Shaping a minibinder for a putative Se/S carrier protein

The surface our binder covers is one face of a helix, together with the loop leading into it and a second loop close by. Small polar side chains sit at the start of the helix, an isoleucine offers a hydrophobic foothold in the middle, and two lysines lie farther along. The target is a putative Se/S carrier protein-like domain-containing protein from Chloroflexota.

Here is the target sequence: MKEFVLLVYTSSHAIGIEKKLKNLGVPCKLSSIPRNLSSDCGICVRFDEIGLKTVEDLVKTLPFDIQEIVALES

And here is the starting binder, 87 residues long: GLSIREFFKKYVKEAKSDKEFLEAIKNADDKEYSNPYVFEKNGYYDLFFVDNGKLYAAVAPSLEEFVKMVEEEPDEYSYDLETVKNI

In silico complex, binder last:
Amino acid sequence: MKEFVLLVYTSSHAIGIEKKLKNLGVPCKLSSIPRNLSSDCGICVRFDEIGLKTVEDLVKTLPFDIQEIVALES
Amino acid sequence: GLSIREFFKKYVKEAKSDKEFLEAIKNADDKEYSNPYVFEKNGYYDLFFVDNGKLYAAVAPSLEEFVKMVEEEPDEYSYDLETVKNI
């Protein structure tokens, strides 16, 4: 199953997004940044392709910017 | 005891990096009213404190706005510490 990370600019943004996704029933977790990626903060939200549309839709509603959503290589 | 505003004004520590801020969350006690931290990034503040085993955390444009957010919607901005400590 293809996995993704949602990269953020601040730690509390990642924490809040993970909670919102869990409330929407999207399997996800907070994770350290994969070593082949860089971000302005040290954590991200990890989720799989089943949740991608829901994550993309959620991001559009946030009152702040996320950095990007990145597909993880296998 | 102290209001959240008074608590922050008296005891807040400033993180110098996002790494330091995250490590402070991971090392936080689950005691009542502990570990208030702030980290200024990109014109906003990332803030947290711990109270009775809950992490209260948000990004806000000021301490005053953070206090308002937590006091008015405490469930929205509270989290189990275990969620973050397992990163």
């Amino acid at each position: 199953m293809k996995e993704f990370v949602l990269l953020v600019y601040t730690s509390s943004h990642a924490i809040g997004i993970e909670k919102k996704l869990k409330n929407l029933g999207v399997p996800c977790k907070l994770s350290s940044i994969p070593r082949n990626l860089s971000s302005d903060c040290g954590i991200c939200v990890r989720f799989d392709e089943i949740g991608l549309k829901t994550v993309e839709d959620l991001v559009k509603t946030l009152p702040f910017d996320i950095q990007e959503i990145v597909a993880l290589e296998s | 005891g102290l209001s959240i505003r008074e608590f922050f004004k008296k005891y807040v520590k400033e993180a110098k990096s996002d790494k330091e801020f995250l490590e402070a969350i991971k090392n936080a006690d689950d005691k009542e009213y502990s570990n208030p931290y702030v980290f200024e990034k990109n014109g906003y503040y990332d803030l947290f404190f711990v109270d009775n085993g809950k992490l209260y955390a948000a990004v806000a444009p000021s301490l005053e706005e953070f206090v308002k957010m937590v006091e008015e919607e405490p469930d929205e901005y509270s989290y189990d510490l275990e969620t973050v400590k397992n990163i």

Every structure and outcome we discuss is a model's prediction, and none has been checked at the bench.

At the outset, the binder's Asp18 and Asp46 hydrogen bond to the start of the target helix, around Ser11 and Ser12, and its Lys41 reaches both target loops. The binder's Tyr79 lies across target Ile15, Gly16 and Lys19, while its Glu76 pairs with target Lys20. Each design is made from the best one so far, which we call the incumbent.

We begin with L22V/E76W, and predicted affinity falls. The model cannot place this binder reliably, so we have only the old contacts to reason from. Leu22, on the binder's second helix, rests against target Gly42 and Ile43, which a shorter valine may not reach. Tryptophan, in a binder loop, cannot keep the salt bridge to target Lys20. Either loss could be responsible.

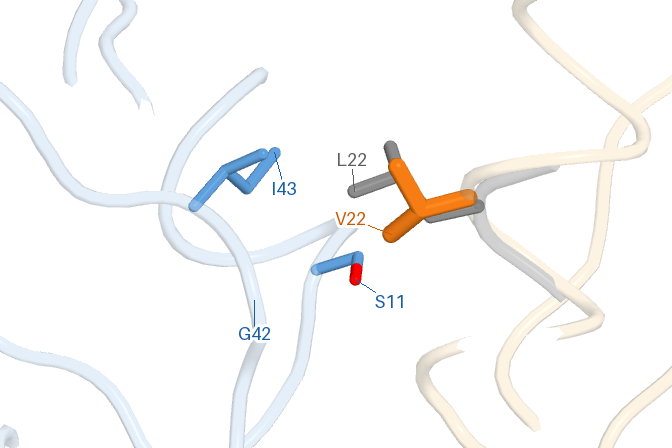
L22V beside target Ser11, Gly42 and Ile43, with the old side chain gray, the new one orange and target residues blue. Each close-up shows one of several predicted models, with close polar atoms joined by dashes; the text counts only contacts that most of the models share.

D46R/A58K is predicted to bind more weakly, and its docking is uncertain. Asp46, on the binder's third strand, hydrogen bonds to the backbone of target Ser11 and Ser12. The first turn of a helix exposes backbone NH groups and generally welcomes a negative charge, so two long, positive side chains nearby are plausibly a poor match.

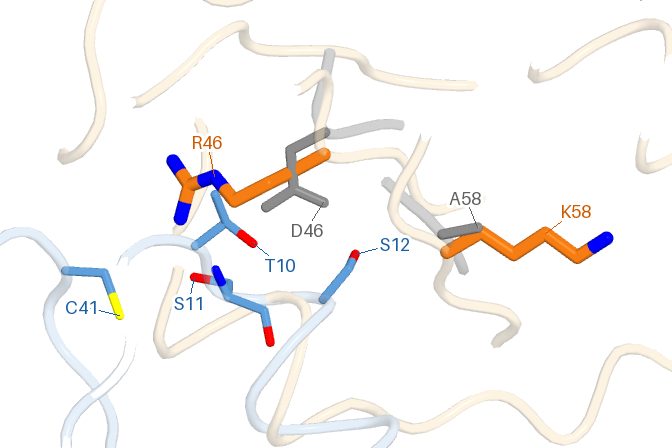
D46R/A58K, with the designs superimposed, near target Thr10, Ser11, Ser12 and Cys41.

With F21W/N42F, computed binding stays about level. Tryptophan on the binder's second helix touches target Ser11 just as phenylalanine does, and the new loop residue Phe42 finds target Tyr9. The added aromatic contact brings no net benefit in this pairing, so we keep the starting design.

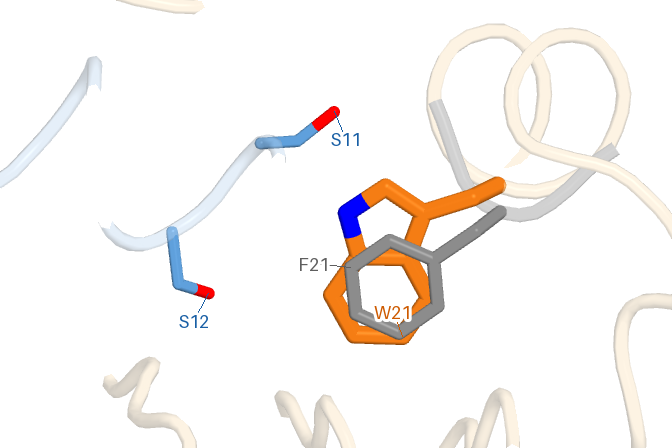
F21W next to target Ser11 and Ser12.

D46L/T83K comes out behind in the prediction, without a dependable bound structure. Leucine roughly resembles aspartate in shape, but its side chain cannot hydrogen bond to the target serines. Thr83, on the binder's fourth helix, only grazes the target, which makes position 46 the likelier culprit.

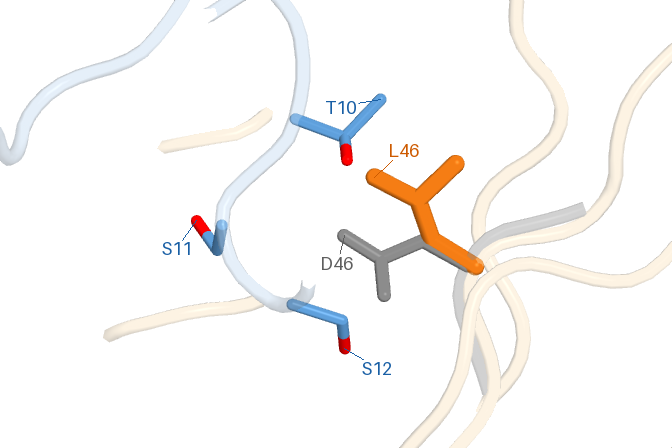
D46L, with the designs superimposed, facing target Thr10, Ser11 and Ser12.

F21R/D46N is predicted to destabilize the complex, and again the placement is unclear. Asparagine can still hydrogen bond, so the charge of binder Asp46 may matter in itself. But arginine also replaces the ring that touches target Ser11, and we cannot separate the two effects.

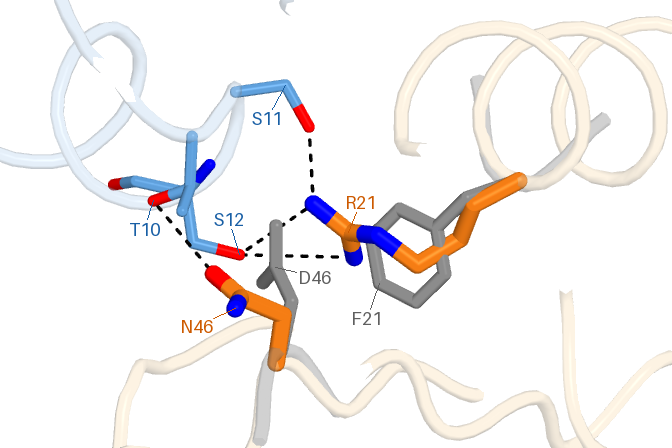
F21R/D46N around target Thr10, Ser11 and Ser12.

For K41H/D46Y/S78Y, computed binding goes down, and no trustworthy complex emerges. Histidine lacks the reach of binder Lys41, which bonds from the second strand to the backbone of target Tyr9 and Asp40. Tyrosine at 46 puts bulk where a compact acid sits. The binder's Ser78 holds target Lys19 through its backbone, a bond tyrosine could in principle keep.

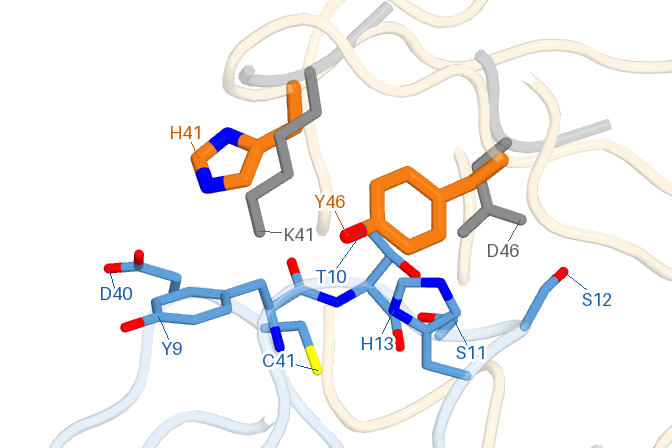
K41H/D46Y, with the designs superimposed, near target Tyr9 through His13, Asp40 and Cys41.

Now take Y33G. Predicted affinity rises sharply, and this becomes the incumbent. Neither tyrosine nor glycine at this binder loop position makes lasting contact with the target. Elsewhere, binder Lys41 gains a salt bridge to target Asp40 and loses its bond to the Tyr9 backbone, while binder Asp18 comes near the like charge of that same aspartate. These mixed changes do not explain so large a gain. Perhaps glycine lets the loop adopt a shape that seats the binder better.

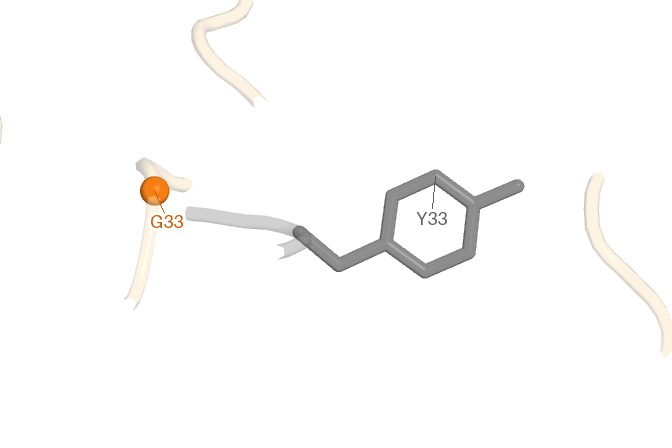
Y33G, with the designs superimposed and no target residue close enough to draw.

L22F/K41R/N42Y comes out far behind in the prediction, with no reliable docking. In the incumbent, binder Leu22 touches target Ile43, binder Lys41 pairs with target Asp40, and binder Asn42 hydrogen bonds to the backbone of target Tyr9. All three replacements are larger, so crowding is a reasonable guess, even though arginine keeps the charge.

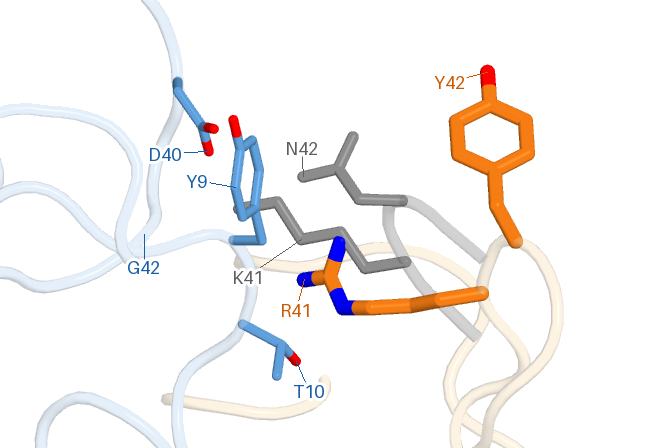
K41R/N42Y, with the designs superimposed, beside target Tyr9, Thr10, Asp40 and Gly42.

Y44M/V59T is predicted to bind more tightly, and both mutations are carried forward. On the binder's fourth strand, threonine keeps valine's contact with target His13 and adds packing and a hydrogen bond to target Thr10. A hydroxyl on a side chain of the same shape seems well suited to this polar spot. On the third strand, methionine gives up tyrosine's contacts with target Tyr9, Thr10 and His13. The new bond is an appealing explanation, but either mutation could contribute.

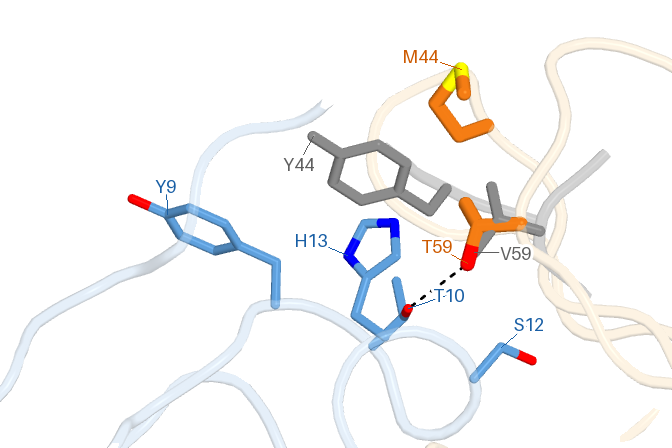
Y44M/V59T near target Tyr9, Thr10, Ser12 and His13.

With E14K/T59V, predicted affinity falls steeply. Valine still lies against target Thr10 and His13, but the hydrogen bond is gone, which supports a role for the hydroxyl. Position 14, on the binder's first strand, stays off the interface, although reversing its charge could also carry a cost.

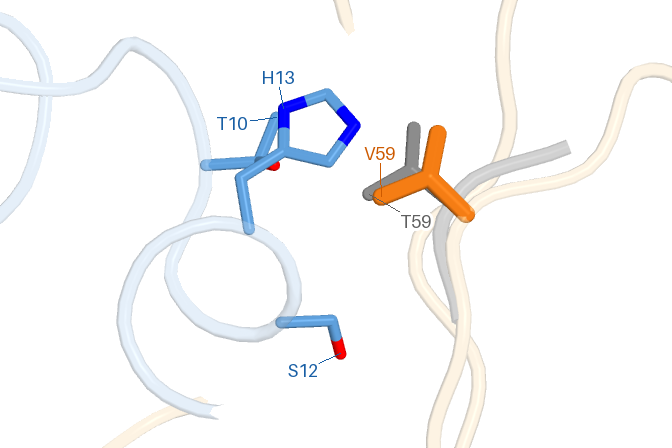
T59V facing target Thr10, Ser12 and His13.

I25V/A58I/Y79F is predicted to bind much more weakly, and the model cannot settle on an arrangement. Valine shortens a helix residue that touches target Ile15. Isoleucine adds bulk where the binder's backbone bonds to target Ser12, and phenylalanine strips the hydroxyl from the ring lying along the target helix. Any of these might account for the drop.

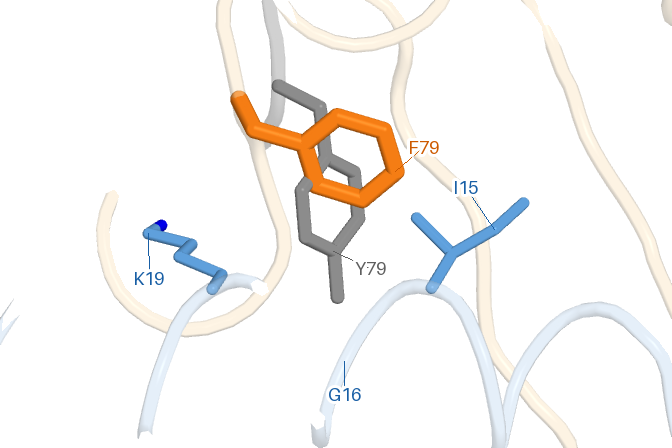
Y79F, with the designs superimposed, against target Ile15, Gly16 and Lys19.

For V12L/L22M/A57M, computed binding goes up, giving us a new incumbent. The binder shifts on the target. Its Met22 touches target Ser11 and Ile15, whereas leucine meets Ile43, and its Met57, on the fourth strand, covers target Ser12 and Ile15, whereas alanine hardly reaches Ser12. Binder position 12 stays out of contact. The binder's Asp18 also gains hydrogen bonds to target Ser11, while its Phe21 and Ile25 lose packing. Flexible methionines plausibly mold around the target isoleucine, but the credit belongs to the three mutations together.

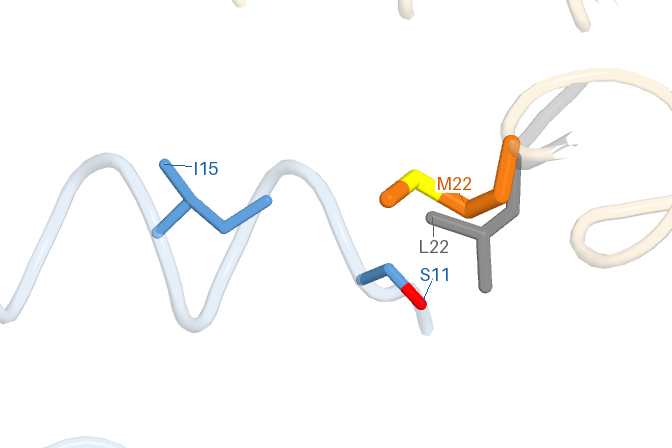
L22M, with the designs superimposed, beside target Ser11 and Ile15.

F39L/E76I is predicted to destabilize the complex severely. Leucine on the binder's second strand loses phenylalanine's contact with target Thr10. Isoleucine gives up the salt bridge to target Lys20 and merely brushes Lys19. Binder Asp18 also loses part of its hold on target Ser11, so the damage appears spread across both ends of the site.

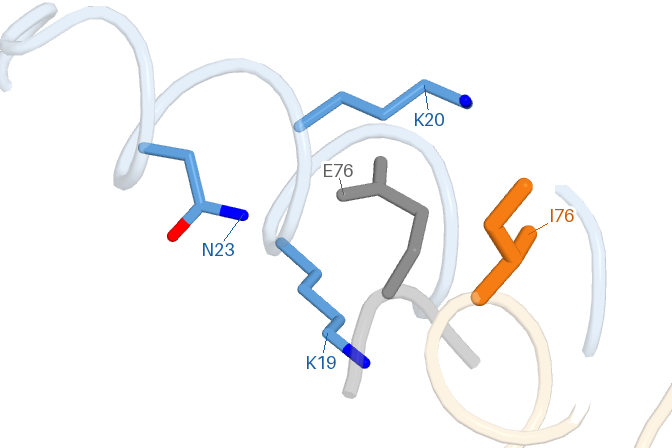
E76I near target Lys19, Lys20 and Asn23.

Y79M sends predicted affinity far down. Tyr79, on the binder's fifth strand, spans target Ile15 and Lys19, and methionine keeps only the isoleucine contact. A broad ring can cover both a branched hydrophobic group and the carbon stem of a lysine, which this slender chain apparently fails to do.

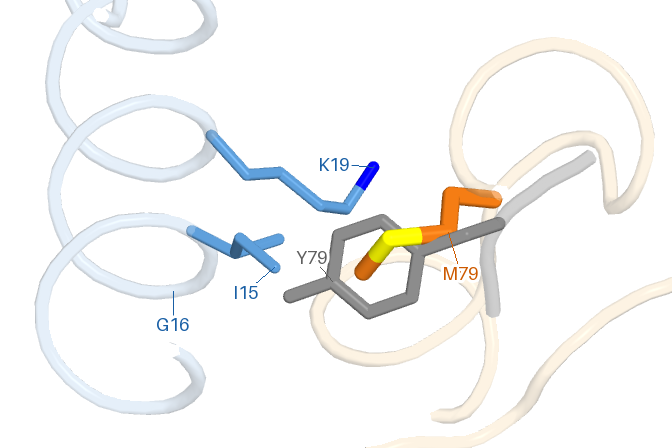
Y79M against target Ile15, Gly16 and Lys19.

F21S/D46K lands well behind in the prediction, with its bound position unresolved. By now binder Phe21 only skims target Ser12, while binder Asp46 hydrogen bonds to target Thr10 and sits against Ser12. Lysine reverses the charge at the start of the target helix, and serine may remove support within the binder's own fold.

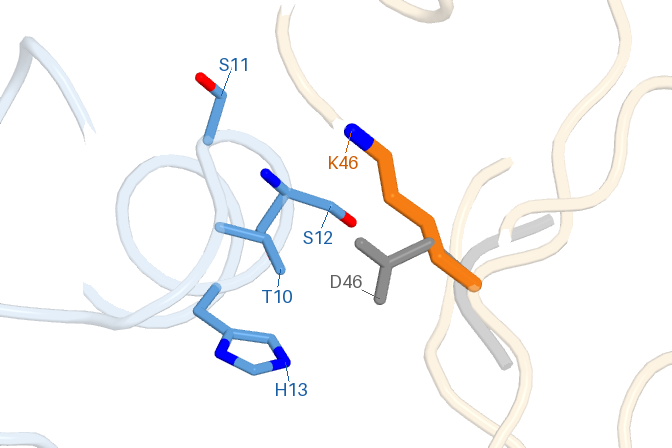
D46K, with the designs superimposed, near target Thr10 through His13.

With D18Y/K41G/D51K, computed binding goes down sharply, and there is no credible complex to inspect. The mutations remove the acid that bonds to the side chain and backbone of target Ser11, along with the lysine that pairs with target Asp40. Those losses seem likelier causes than binder position 51, which has no persistent target contact in the incumbent.

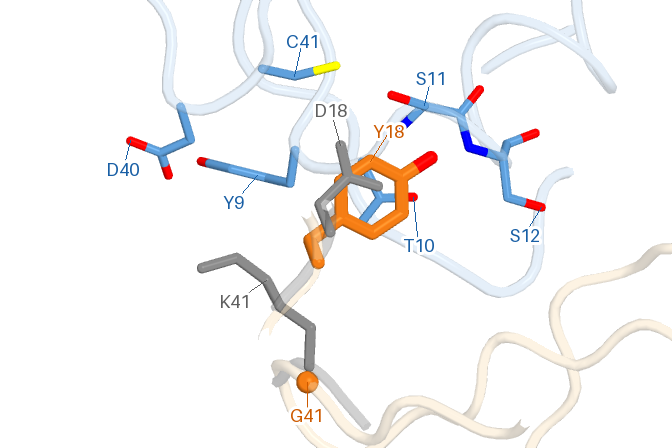
D18Y/K41G, with the designs superimposed, beside target Tyr9 through Ser12, Asp40 and Cys41.

Y79L is predicted to bind more weakly. Leucine still touches both target Ile15 and Lys19, so reaching the same partners is evidently not enough. Across the interface, binder Lys41 loses its salt bridge to target Asp40, although some new packing appears. The ring may help set how the whole binder sits.

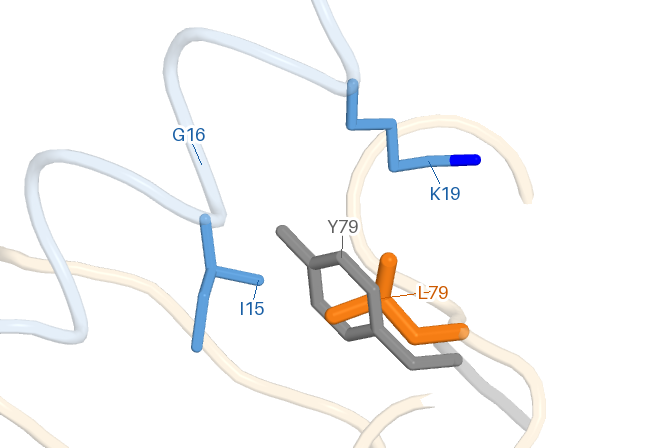
Y79L alongside target Ile15, Gly16 and Lys19.

For F21Y/E76H/Y79D, predicted affinity falls a long way, and the docking becomes unreliable. Histidine removes the negative partner of target Lys20, and aspartate puts a charge where a ring covers target Ile15. Both look unfavorable, while the effect of the added hydroxyl at binder position 21 is unknown.

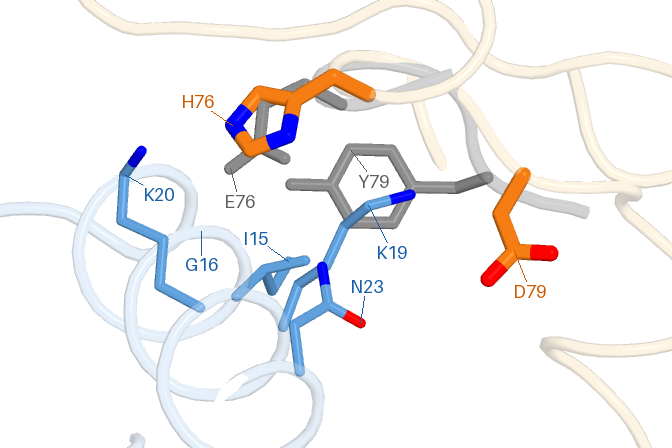
E76H/Y79D, with the designs superimposed, near target Ile15, Gly16, Lys19, Lys20 and Asn23.

Y79S comes out behind in the prediction. Serine loses target Ile15 and scarcely reaches Lys19. Binder Glu76 gains a hydrogen bond to target Asn23, but the binder's Phe39 lets go of target Thr10 and its Lys41 again loses the salt bridge. Serine costs less than methionine despite touching less, an order the contacts do not explain.

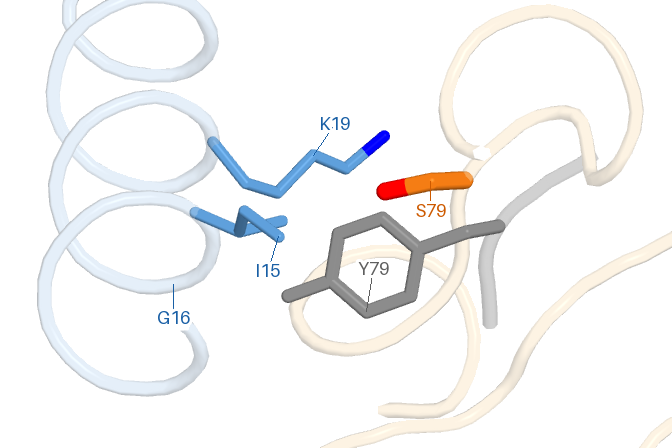
Y79S facing target Ile15, Gly16 and Lys19.

The best design overall therefore carries V12L/L22M/Y33G/Y44M/A57M/V59T, and it is predicted to bind far more tightly than the start, with a confidently modelled interface.

Here is its sequence: GLSIREFFKKYLKEAKSDKEFMEAIKNADDKEGSNPYVFEKNGMYDLFFVDNGKLYMATAPSLEEFVKMVEEEPDEYSYDLETVKNI

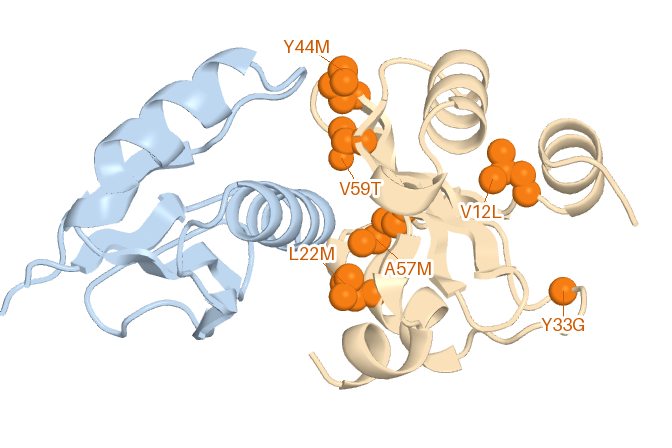
The whole final complex, with the target pale blue, the binder pale orange and side chains that differ from the start as orange spheres.

So what does this target want? Around the start of its helix, at Thr10, Ser11 and Ser12, the predictions favor compact acids that accept hydrogen bonds, the binder's Asp18 and Asp46. Every design replacing either fares worse, though always with other mutations present. On the flanks they favor complementary charges, binder Lys41 for target Asp40 and binder Glu76 for target Lys20, while the backbone of binder Asp75 and Ser78 holds target Lys19.

Around target Ile15, they favor hydrophobic cover from the binder's Met22, Met57, Ile87 and Tyr79. The tyrosine has the cleanest evidence, since methionine, leucine and serine each fall short as single mutations. Near target Thr10 and His13, the favored binder keeps Phe39 and a small polar Thr59, although that threonine ends up packing against target His13 and Phe64 without its earlier hydrogen bond. Away from the interface, glycine is strongly preferred to tyrosine at binder position 33. The predictions argue against trading the acids for bulky or positive side chains, breaking the flanking salt bridges, or giving up the tyrosine that lies along the target helix.